# Design review: an antibody Fv against a DUF2325 domain-containing protein

The target is a DUF2325 domain-containing protein from Lachnospiraceae, and the stretch used here may be only one domain of it. The binder is an antibody Fv, a heavy and a light variable domain.

Target sequence: MSVVIVGGHDRMVSQYKKICKEHKCKVKVFTQMRADFCNQIGKPDAVILFTNTVSHKMVRCAVAEAEKNDAEIIRSHTSSQAALNKILSQICA

Starting binder: VH: QVQLVESGPGLVQPSQSLSITCTVSGFSLTDHLIHWVRQSPGKGLEWLGVIFSDGSTDYNAAFISRLSITKDNSKSQVFFKMNSLQPNDTAVYYCDRGEGGGQNLAYWGQGTLVTVSA VL: DVLMTQSPLSLPVSLGDQASISCRSSQTLQLTRTINVLEWYLQKPGQSPKLLIYKASNRAYGVPDRFSGSGSGTDFTLKISRVEAEDLGVYYCFQTRHDPNTFGGGTKLEIK

Computed backbone of the complex, before any changes:
Amino acid sequence: MSVVIVGGHDRMVSQYKKICKEHKCKVKVFTQMRADFCNQIGKPDAVILFTNTVSHKMVRCAVAEAEKNDAEIIRSHTSSQAALNKILSQICA
Amino acid sequence: QVQLVESGPGLVQPSQSLSITCTVSGFSLTDHLIHWVRQSPGKGLEWLGVIFSDGSTDYNAAFISRLSITKDNSKSQVFFKMNSLQPNDTAVYYCDRGEGGGQNLAYWGQGTLVTVSA
Amino acid sequence: DVLMTQSPLSLPVSLGDQASISCRSSQTLQLTRTINVLEWYLQKPGQSPKLLIYKASNRAYGVPDRFSGSGSGTDFTLKISRVEAEDLGVYYCFQTRHDPNTFGGGTKLEIK
């Protein structure tokens, strides 16, 4: 299973990757807007949006790319390790 | 077989702290998360928090200022501590495990009654 | 917090009746296009609650097929096709889509 994480805190990126590995998920993490962000999303199974930490521009782009590629869109207003663990336990179980 | 057993003080005086130990068997705390839930006549069932296999925690915001959940994987024990108890904290307290890695409450302990004297 | 409203509060039945219990949430419980994070529990007198249904419609291990869950979004139903004496007790719905996780107030299934 492949996921794209959009948002969260920069200092959490290594922890997000570790949690996804423990759930046997491939992951790309985008915590900040980049010029090539929309093109880098690809075709994941799910896009996880940490809405407490993202700009409107990032949200619009992520949603548009997810819809285009028929990916699931999962929104979370919190971005902790616990929040990611909860989401992955629900979609991977 | 999966078992969870809560061990608590029974009676607590107002403003004091509550400590409950959940002892688990039949599985490893390194592979499973543990929830805490309480049940009272006035408030029904309330979800209090969870400790994940990696030791990260999530607390109900209503309790976060006075709740701490920790564990010792080698002892198969999860520790629940809640400060500043009042009479309306009187409840049966449960620890719970999900099925597989899930968030459901598939396995419940028998619960421990905690009474906060008036 | 997400409010979970169950109806009826008390459901008197005769053995062998069909029973239907409703749970309505104040916010959608849909996580994905196919996953609704809603569970049903039964608490028999003097016992801890027990999981019956997870993800709205999946029976937990060992749960008889006379129990079925349905619904999506904000409206969910638990049905018991033929009530047996062992089915008596209080039924709770529970959501884990939104923080904090919240329970419904319960529905007591009891003999007329």
């Amino acid at each position: 299973m492949s996921v794209v994480i959009v948002g969260g805190h920069d200092r959490m990126v290594s922890q997000y990757k570790k949690i996804c590995k423990e759930h046997k998920c491939k992951v790309k993490v985008f915590t900040q807007m980049r010029a090539d962000f929309c093109n880098q999303i690809g075709k994941p199974d799910a896009v996880i949006l940490f809405t407490n930490t993202v700009s409107h521009k990032m949200v619009r782009c992520a949603v548009a790319e997810a819809e285009k590629n028929d990916a699931e869109i999962i929104r979370s207003h919190t971005s902790s390790q616990a929040a990611l663990n909860k989401i992955l336990s629900q979609i991977c179980a | 077989q999966v078992q969870l057993v809560e061990s608590g003080p029974g009676l607590v005086q107002p403003s004091q702290s509550l400590s409950i130990t959940c002892t688990v068997s039949g599985f490893s705390l390194t592979d499973h998360l543990i929830h805490w839930v309480r049940q009272s006549p006035g408030k029904g069932l309330e979800w209090l928090g969870v400790i994940f296999s990696d030791g990260s925690t999530d607390y109900n915001a209503a309790f976060i200022s006075r709740l701490s959940i920790t564990k010792d994987n080698s002892k198969s024990q999860v520790f629940f501590k809640m400060n500043s108890l009042q009479p309306n904290d009187t409840a049966v307290y449960y620890c719970d495990r999900g099925e597989g890695g899930g968030q459901n409450l598939a396995y419940w302990g028998q619960g421990t009654l905690v009474t906060v004297s008036a | 917090d997400v409010l979970m409203t169950q109806s009826p509060l008390s459901l008197p039945v005769s053995l062998g009746d069909q029973a239907s219990i409703s749970c309505r949430s104040s916010q959608t419980l849909q996580l994905t296009r196919t996953i609704n994070v809603l569970e049903w529990y039964l608490q028999k007198p003097g016992q801890s609650p027990k999981l019956l249904i997870y993800k709205a419609s999946n029976r937990a291990y060992g749960v008889p097929d006379r129990f079925s869950g349905s619904g999506s979004g904000t409206d969910f139903t638990l049905k018991i096709s033929r009530v047996e004496a062992e089915d008596l007790g209080v039924y709770y719905c529970f959501q884990t889509r939104h923080d904090p996780n919240t329970f419904g107030g319960g529905t007591k299934l009891e003999i007329k």

Structures and outcomes alike are computed, and no experiment stands behind them.

Binder residues carry the prefix H: or L: for their chain; target residues carry none. Numbering runs sequentially along each chain as shown, not by an antibody scheme.

## The site and the starting interface

The site combines a helix running from Q81 to I91, a strand from E72 to R75, and nearby K18, E22 and H23 from another helix. It mixes charges of both signs (K86, E22, D70, E72) with greasy patches (A82, I74, I91).

In the starting model, the heavy chain lies over the helix: H:F52 packs against A82, N85 and K86, and H:Q103 sits on K86 and Q90. The light chain covers the strand and the helix's far end. L:R33 pairs with D70 and E72, L:L31 rests on I74, Q90 and I91, and L:D99 forms a salt bridge with K86. This design is the first template.

## CDR-L3 at K86 and R75

The binder with L:T96D should bind the target less avidly than the template, by prediction. In the template, T96 hydrogen-bonds to K86 and Q90 through its backbone and to Q90 through its side chain. D96 trades these for a salt bridge and packing on K86, while H:D54 loses its hydrogen bond to N85. The new charge pair probably does not repay the lost hydrogen bonds. The template stays.

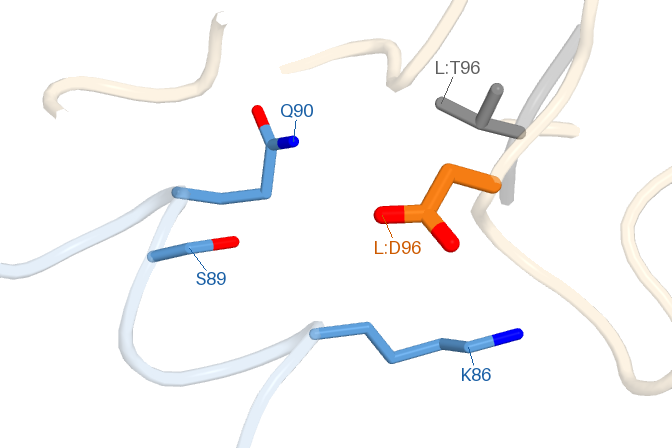
Close-up of L:T96D, with the old side chain in gray, the new one in orange and target residues K86, S89 and Q90 in blue. Throughout, dashed lines are the polar contacts of just the one model drawn; the description keeps to bonds found in a majority of the models.

L:R97Y is evaluated for its effect on binding to the target, and the predicted call is strongly unfavorable. R97's side chain hydrogen-bonds to the backbone of R75, beside the strand. The model finds no dependable placement for Y97, so no replacement contact can be named. Tyrosine lacks arginine's long, charged side chain, which may be what this spot needs. The template is unchanged.

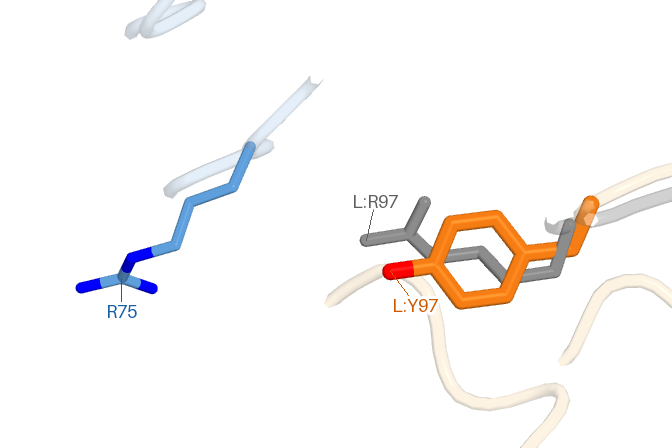
Close-up of L:R97Y, with target residue R75.

Scored L:D99F. Predicted verdict: large loss. D99 holds a salt bridge with K86, and phenylalanine cannot form one. The model is also unsure where F99 sits. The likely problem is the loss of a negative charge facing a lysine. The template carries on as before.

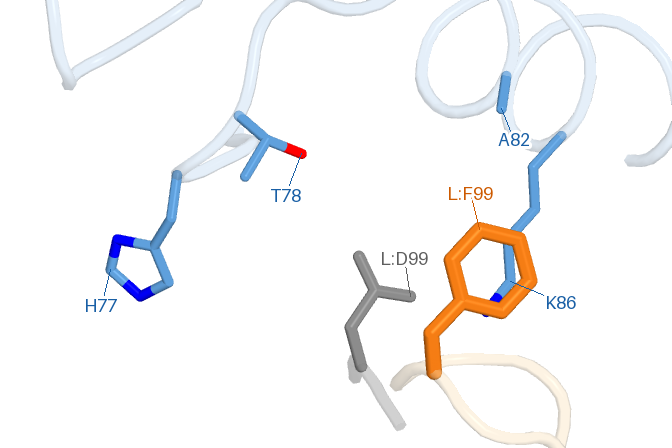
Close-up of L:D99F, with target residues H77, T78, A82 and K86.

## CDR-H2 over the helix

The binder with H:S56D should bind the target less avidly than the template, according to the model. S56 makes only light contact with Q81, A82 and N85, and D56 does no more, touching Q81 and A82. The visible losses are at its neighbors: H:F52 comes off K86, H:D54 drops its hydrogen bond to N85, and L:R33 loses its side-chain bond to the backbone of D70. The contacts do not say why an acid here should disturb them. The template is kept.

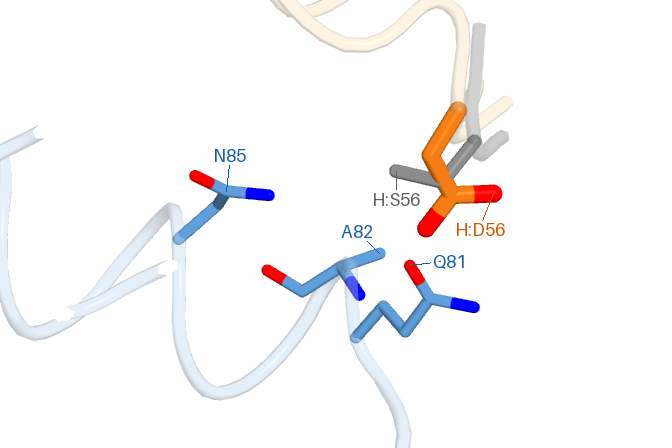
Close-up of H:S56D, with target residues Q81, A82 and N85.

## CDR-L1 along the strand

L:L31I is evaluated for its effect on binding to the target, and the predicted call is unfavorable. L31 packs on I74, Q90 and I91, bridging strand and helix. I31 keeps only I74. Both side chains are equally greasy, so the difference is probably one of shape, with isoleucine branching closer to the backbone. The template does not change.

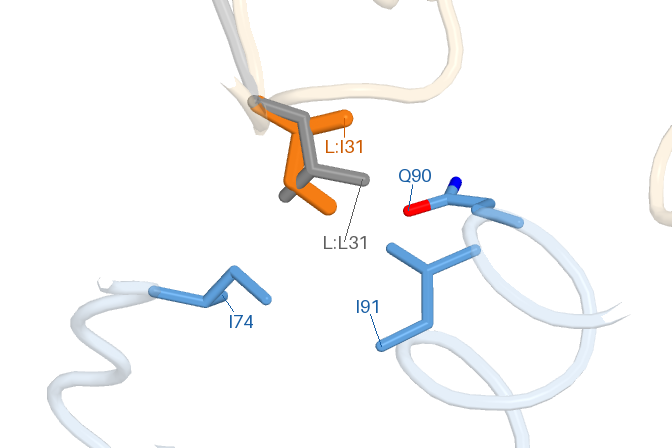
Close-up of L:L31I, with target residues I74, Q90 and I91.

Scored L:R33Y. Predicted verdict: loss. R33 forms salt bridges with D70 and E72, packs on both, and adds hydrogen bonds, including one from its own backbone to E72. Y33 only grazes E67, E72 and I73. The likely cause is that tyrosine brings no positive charge to an acidic corner. The template stands.

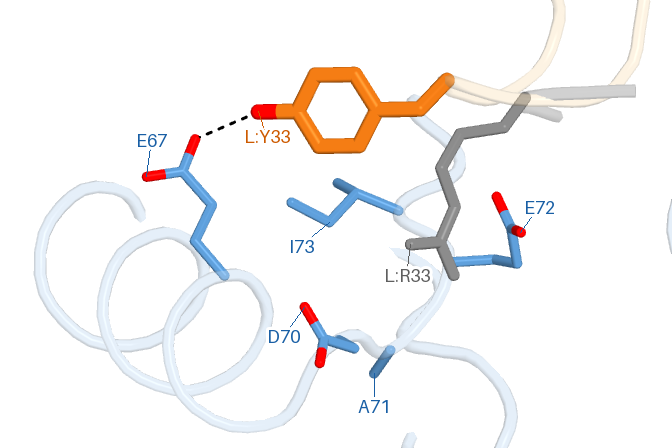
Close-up of L:R33Y, with target residues E67, D70, A71, E72 and I73.

The binder with L:T32D should bind the target far less avidly than the template, as modeled. T32 packs on E72 and I74. D32 has no position the model can commit to, so its contacts remain unknown. An acid placed next to E72 probably meets repulsion, and the greasy I74 offers it nothing in return. The template remains in place.

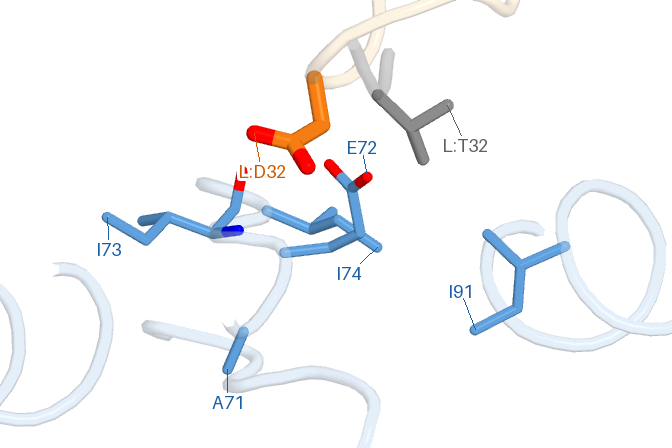
Close-up of L:T32D, the variant laid onto the earlier design's pose, with target residues A71, E72, I73, I74 and I91.

L:T32V is evaluated for its effect on binding to the target, and the predicted call is unfavorable. V32 packs on E72 and I74 just as T32 does. Elsewhere H:S56 gains packing on A82, and L:R33 loses its packing on D70. Valine is close to threonine in size but has no hydroxyl; beyond that, the contacts explain little of the drop. The template holds.

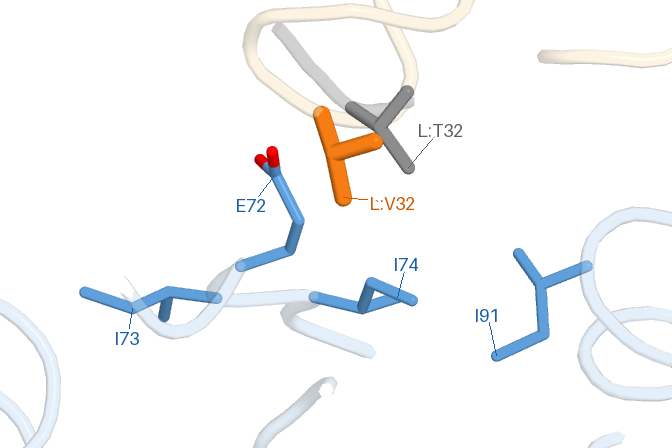
Close-up of L:T32V, with target residues E72, I73, I74 and I91.

## CDR-L3 again, at the same two anchors

Scored L:D99Q. Predicted verdict: loss. The salt bridge between D99 and K86 disappears, and Q99 merely brushes the lysine. L:R33 also loses its packing and salt bridge with D70. Glutamine is polar but uncharged, so polarity alone probably cannot stand in for the acid at this position. The template is retained.

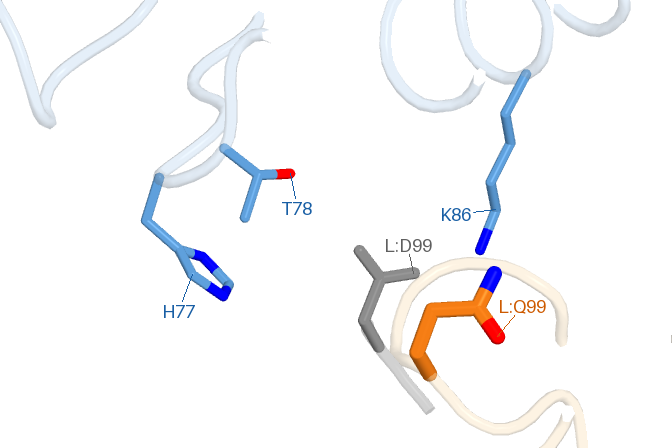
Close-up of L:D99Q, with target residues H77, T78 and K86.

The binder with L:R97P should bind the target far less avidly than the template, in the model's estimate. R97's side-chain hydrogen bond to the backbone of R75 is gone, and P97 has only slight contact with K86 and Q90. Proline, like tyrosine, has no long charged side chain to offer here, which is the likeliest reason. The template stays as it is.

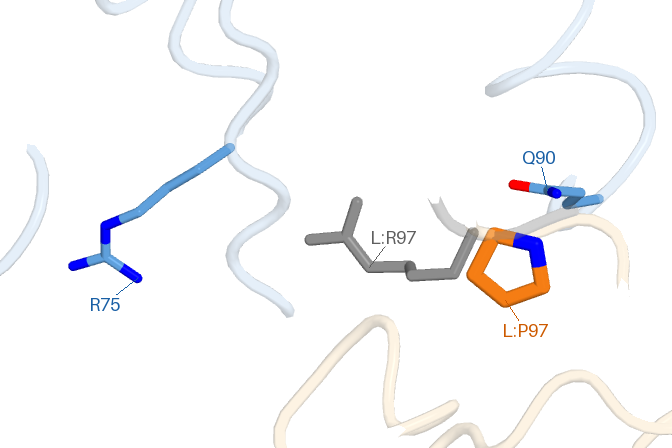
Close-up of L:R97P, with target residues R75 and Q90.

## The tip of CDR-H3, with CDR-L1 beside it

H:G101V is evaluated for its effect on binding to the target, and the predicted call is strongly unfavorable. G101 has only a light touch on S89. V101 packs on Q90 and A93, and L:K55 gains packing on Q90. Against that, H:F52 leaves K86, H:D54 loses its hydrogen bond to N85, and L:R33 loses its bond to the backbone of D70. The added bulk may buy local packing at the cost of the wider fit. The template is not replaced.

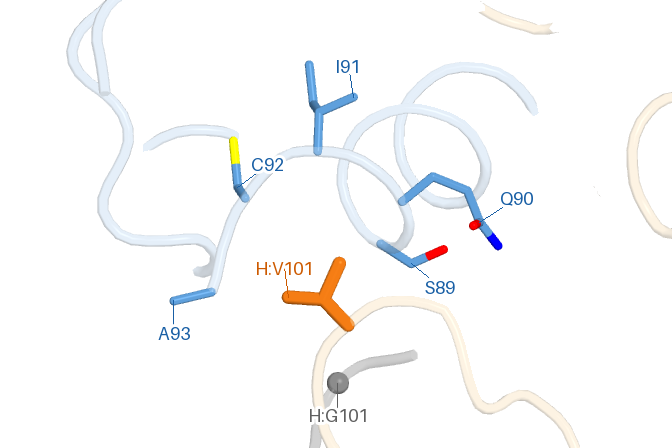
Close-up of H:G101V, the old binder laid onto the new pose, with target residues S89, Q90, I91, C92 and A93.

Scored L:L31V. Predicted verdict: large loss. L31's packing on I74, Q90 and I91 has no clear successor, because the model cannot place V31 with confidence. Valine is smaller than leucine and branches close to the backbone, as isoleucine does, so it probably fills this pocket poorly. The template persists.

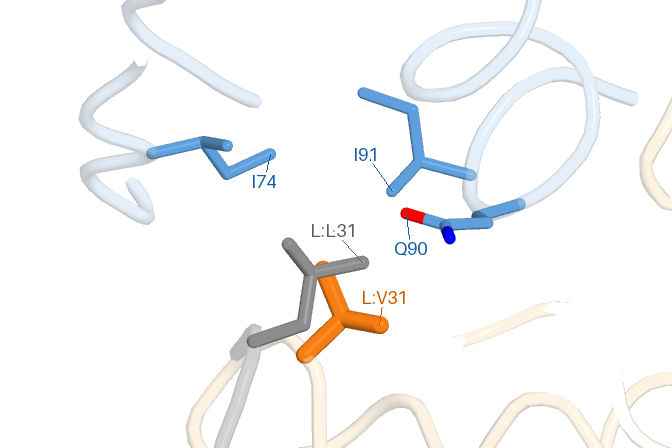
Close-up of L:L31V, with target residues I74, Q90 and I91.

The binder with H:G101R should bind the target more avidly than the template, the model predicts. Where G101 only skims S89, R101 forms backbone-to-backbone hydrogen bonds with S89 and C92. L:R33 loses its packing on D70. The new contacts belong to the loop's backbone, so they do not show what the arginine side chain itself contributes. H:G101R is carried forward and becomes the new template.

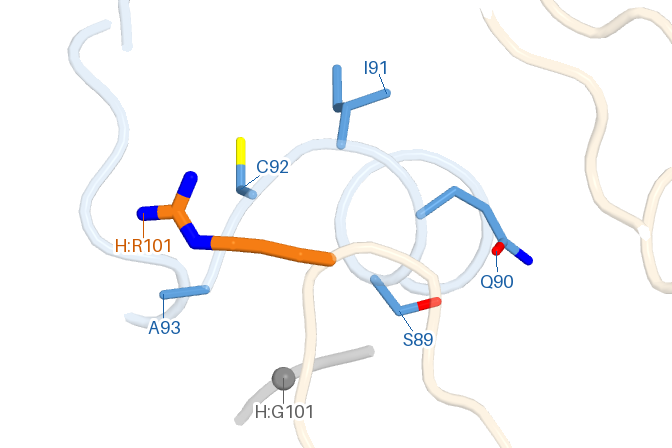
Close-up of H:G101R, the old binder laid onto the new pose, with target residues S89, Q90, I91, C92 and A93.

## CDR-H2 and CDR-H3 around the new arginine

H:D54N is evaluated for its effect on binding to the target, and the predicted call is neutral. D54 hydrogen-bonds to Q81 and N85 but sits near E22, which is also negative. N54 removes that clash of charge and keeps the bond to Q81, but not the one to N85. H:F52 also loses its packing on K86, and H:S56 its hydrogen bond to N85. Relief and losses may roughly cancel. The mutation is not carried forward.

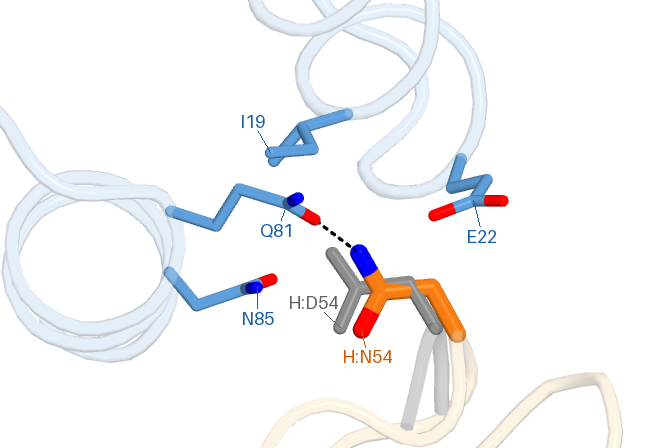
Close-up of H:D54N, with target residues I19, E22, Q81 and N85.

Scored H:G100T. Predicted verdict: loss. G100 lies lightly against S89, C92 and A93; T100 packs on A93. H:S56 gains packing on Q81, and L:R33 regains a salt bridge with E72. However, R101 loses its backbone hydrogen bonds with S89 and C92, and H:G102 loses one with Q90. Threonine's extra bulk probably keeps the loop from settling as closely. The template with R101 remains.

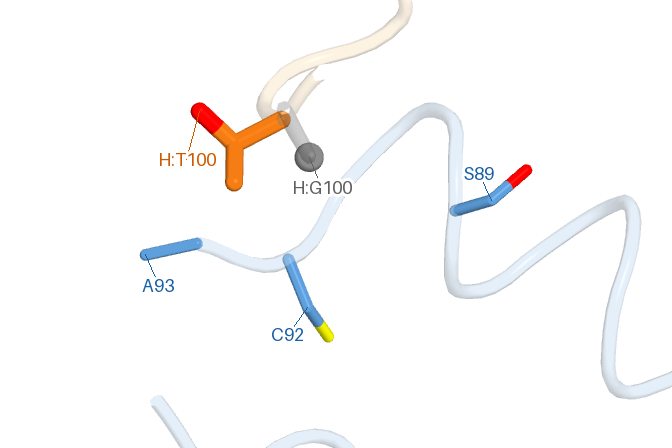
Close-up of H:G100T, with target residues S89, C92 and A93.

The binder with L:R33K should bind the target about as avidly as the template, by prediction. In this template's pose, R33 shows only a backbone hydrogen bond to E72, and K33 makes only slight contact with that residue. Lysine keeps the positive charge that tyrosine lacks, which may be why this swap is tolerated. The template keeps its arginine.

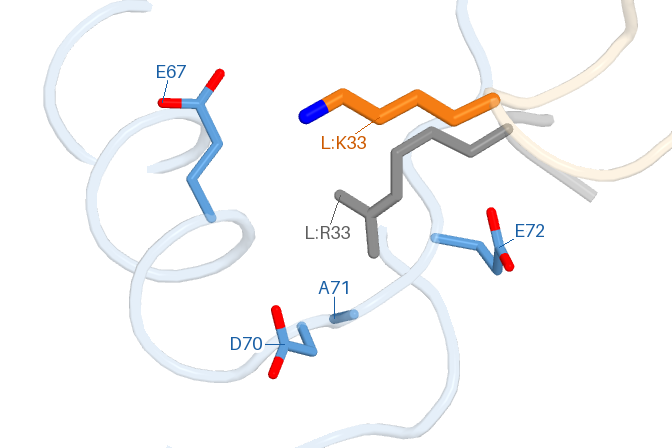
Close-up of L:R33K, with target residues E67, D70, A71 and E72.

H:F52L is evaluated for its effect on binding to the target, and the predicted call is favorable. F52 packs on A82, N85 and K86; L52 packs on Q81 and A82 instead. H:D58 gains packing on A82, and L:R33 regains packing and a salt bridge with E72. H:D54 and H:S56 lose their hydrogen bonds to N85, but D54 no longer crowds E22. The smaller leucine may let the loop settle better while still covering A82. The template now carries both H:G101R and H:F52L.

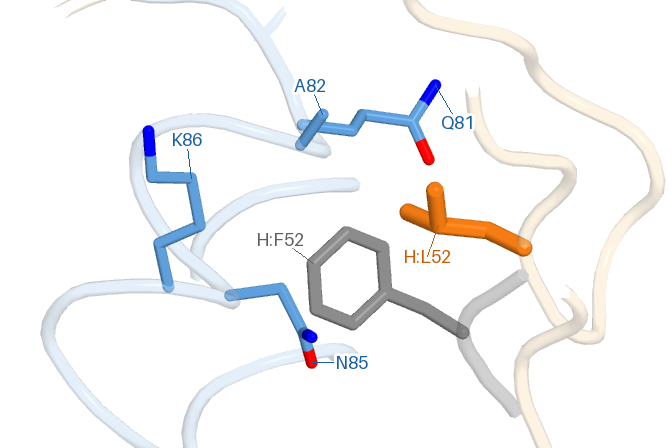
Close-up of H:F52L, with target residues Q81, A82, N85 and K86.

Scored H:Q103F. Predicted verdict: gain. Q103 has no steady contact in this template, whereas F103 packs on K86. H:R101 now packs on E22 and H23 and forms a salt bridge with E22, while H:G102 loses its backbone hydrogen bond with S89. The aromatic ring probably makes better use of the lysine's long side chain than glutamine does. H:Q103F joins the other two mutations in the template.

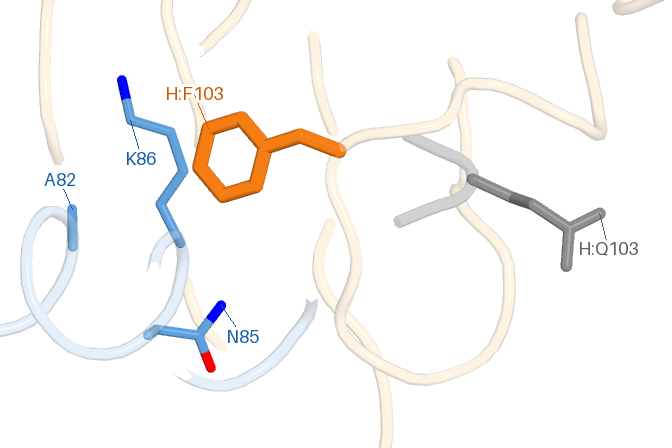
Close-up of H:Q103F, the old binder laid onto the new pose, with target residues A82, N85 and K86.

## The best design

The best design overall carries H:F52L, H:G101R and H:Q103F, with the light chain untouched. It is predicted to be far better than the starting binder, and its modeled interface is confident. L:D99 still pairs with K86 and also hydrogen-bonds to T78, and L:R33 again engages D70 and E72.

Best binder: VH: QVQLVESGPGLVQPSQSLSITCTVSGFSLTDHLIHWVRQSPGKGLEWLGVILSDGSTDYNAAFISRLSITKDNSKSQVFFKMNSLQPNDTAVYYCDRGEGRGFNLAYWGQGTLVTVSA VL: DVLMTQSPLSLPVSLGDQASISCRSSQTLQLTRTINVLEWYLQKPGQSPKLLIYKASNRAYGVPDRFSGSGSGTDFTLKISRVEAEDLGVYYCFQTRHDPNTFGGGTKLEIK

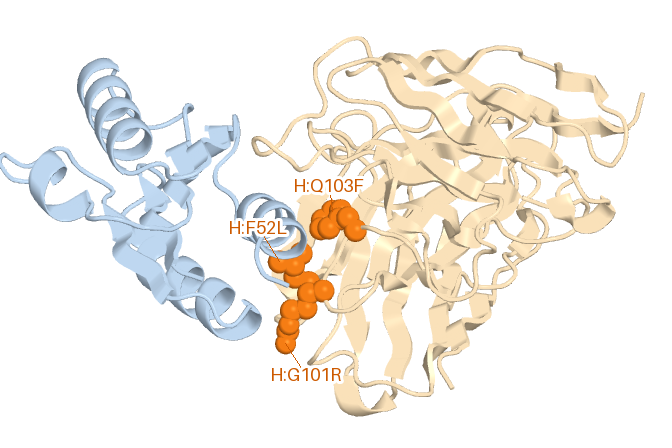
The whole final complex, target in pale blue and binder in pale orange, with the side chains that differ from the start as orange spheres.

## What this target wants from a binder

The predictions favor matching charge at fixed points. K86 wants an acid at L:99, since both an aromatic and a neutral polar side chain do worse there. An acid at L:96 is no substitute; threonine is preferred. The acidic corner of D70 and E72 favors a positive charge at L:33, where lysine does about as well as arginine but tyrosine does not. At L:97, arginine reaching the backbone of R75 looks hard to replace.

The greasy contacts depend on shape. L:31 favors leucine over its branched relatives, and L:32 favors threonine over both valine and aspartate. Over A82, H:52 favors leucine to phenylalanine.

In CDR-H3, the predictions favor glycine over threonine at H:100, arginine over glycine or valine at H:101, and phenylalanine over glutamine at H:103. Some doubt remains: H:F52L was tried only with R101 present, and H:Q103F only with both earlier mutations, so neither gain is established in the starting binder. R101's salt bridge with E22 likewise appears only once F103 is in place.

The main things to avoid are extra acids at L:32 or H:56, and bulk in CDR-H3 that costs the loop its backbone hydrogen bonds. H:54 appears forgiving, as aspartate and asparagine come out about even.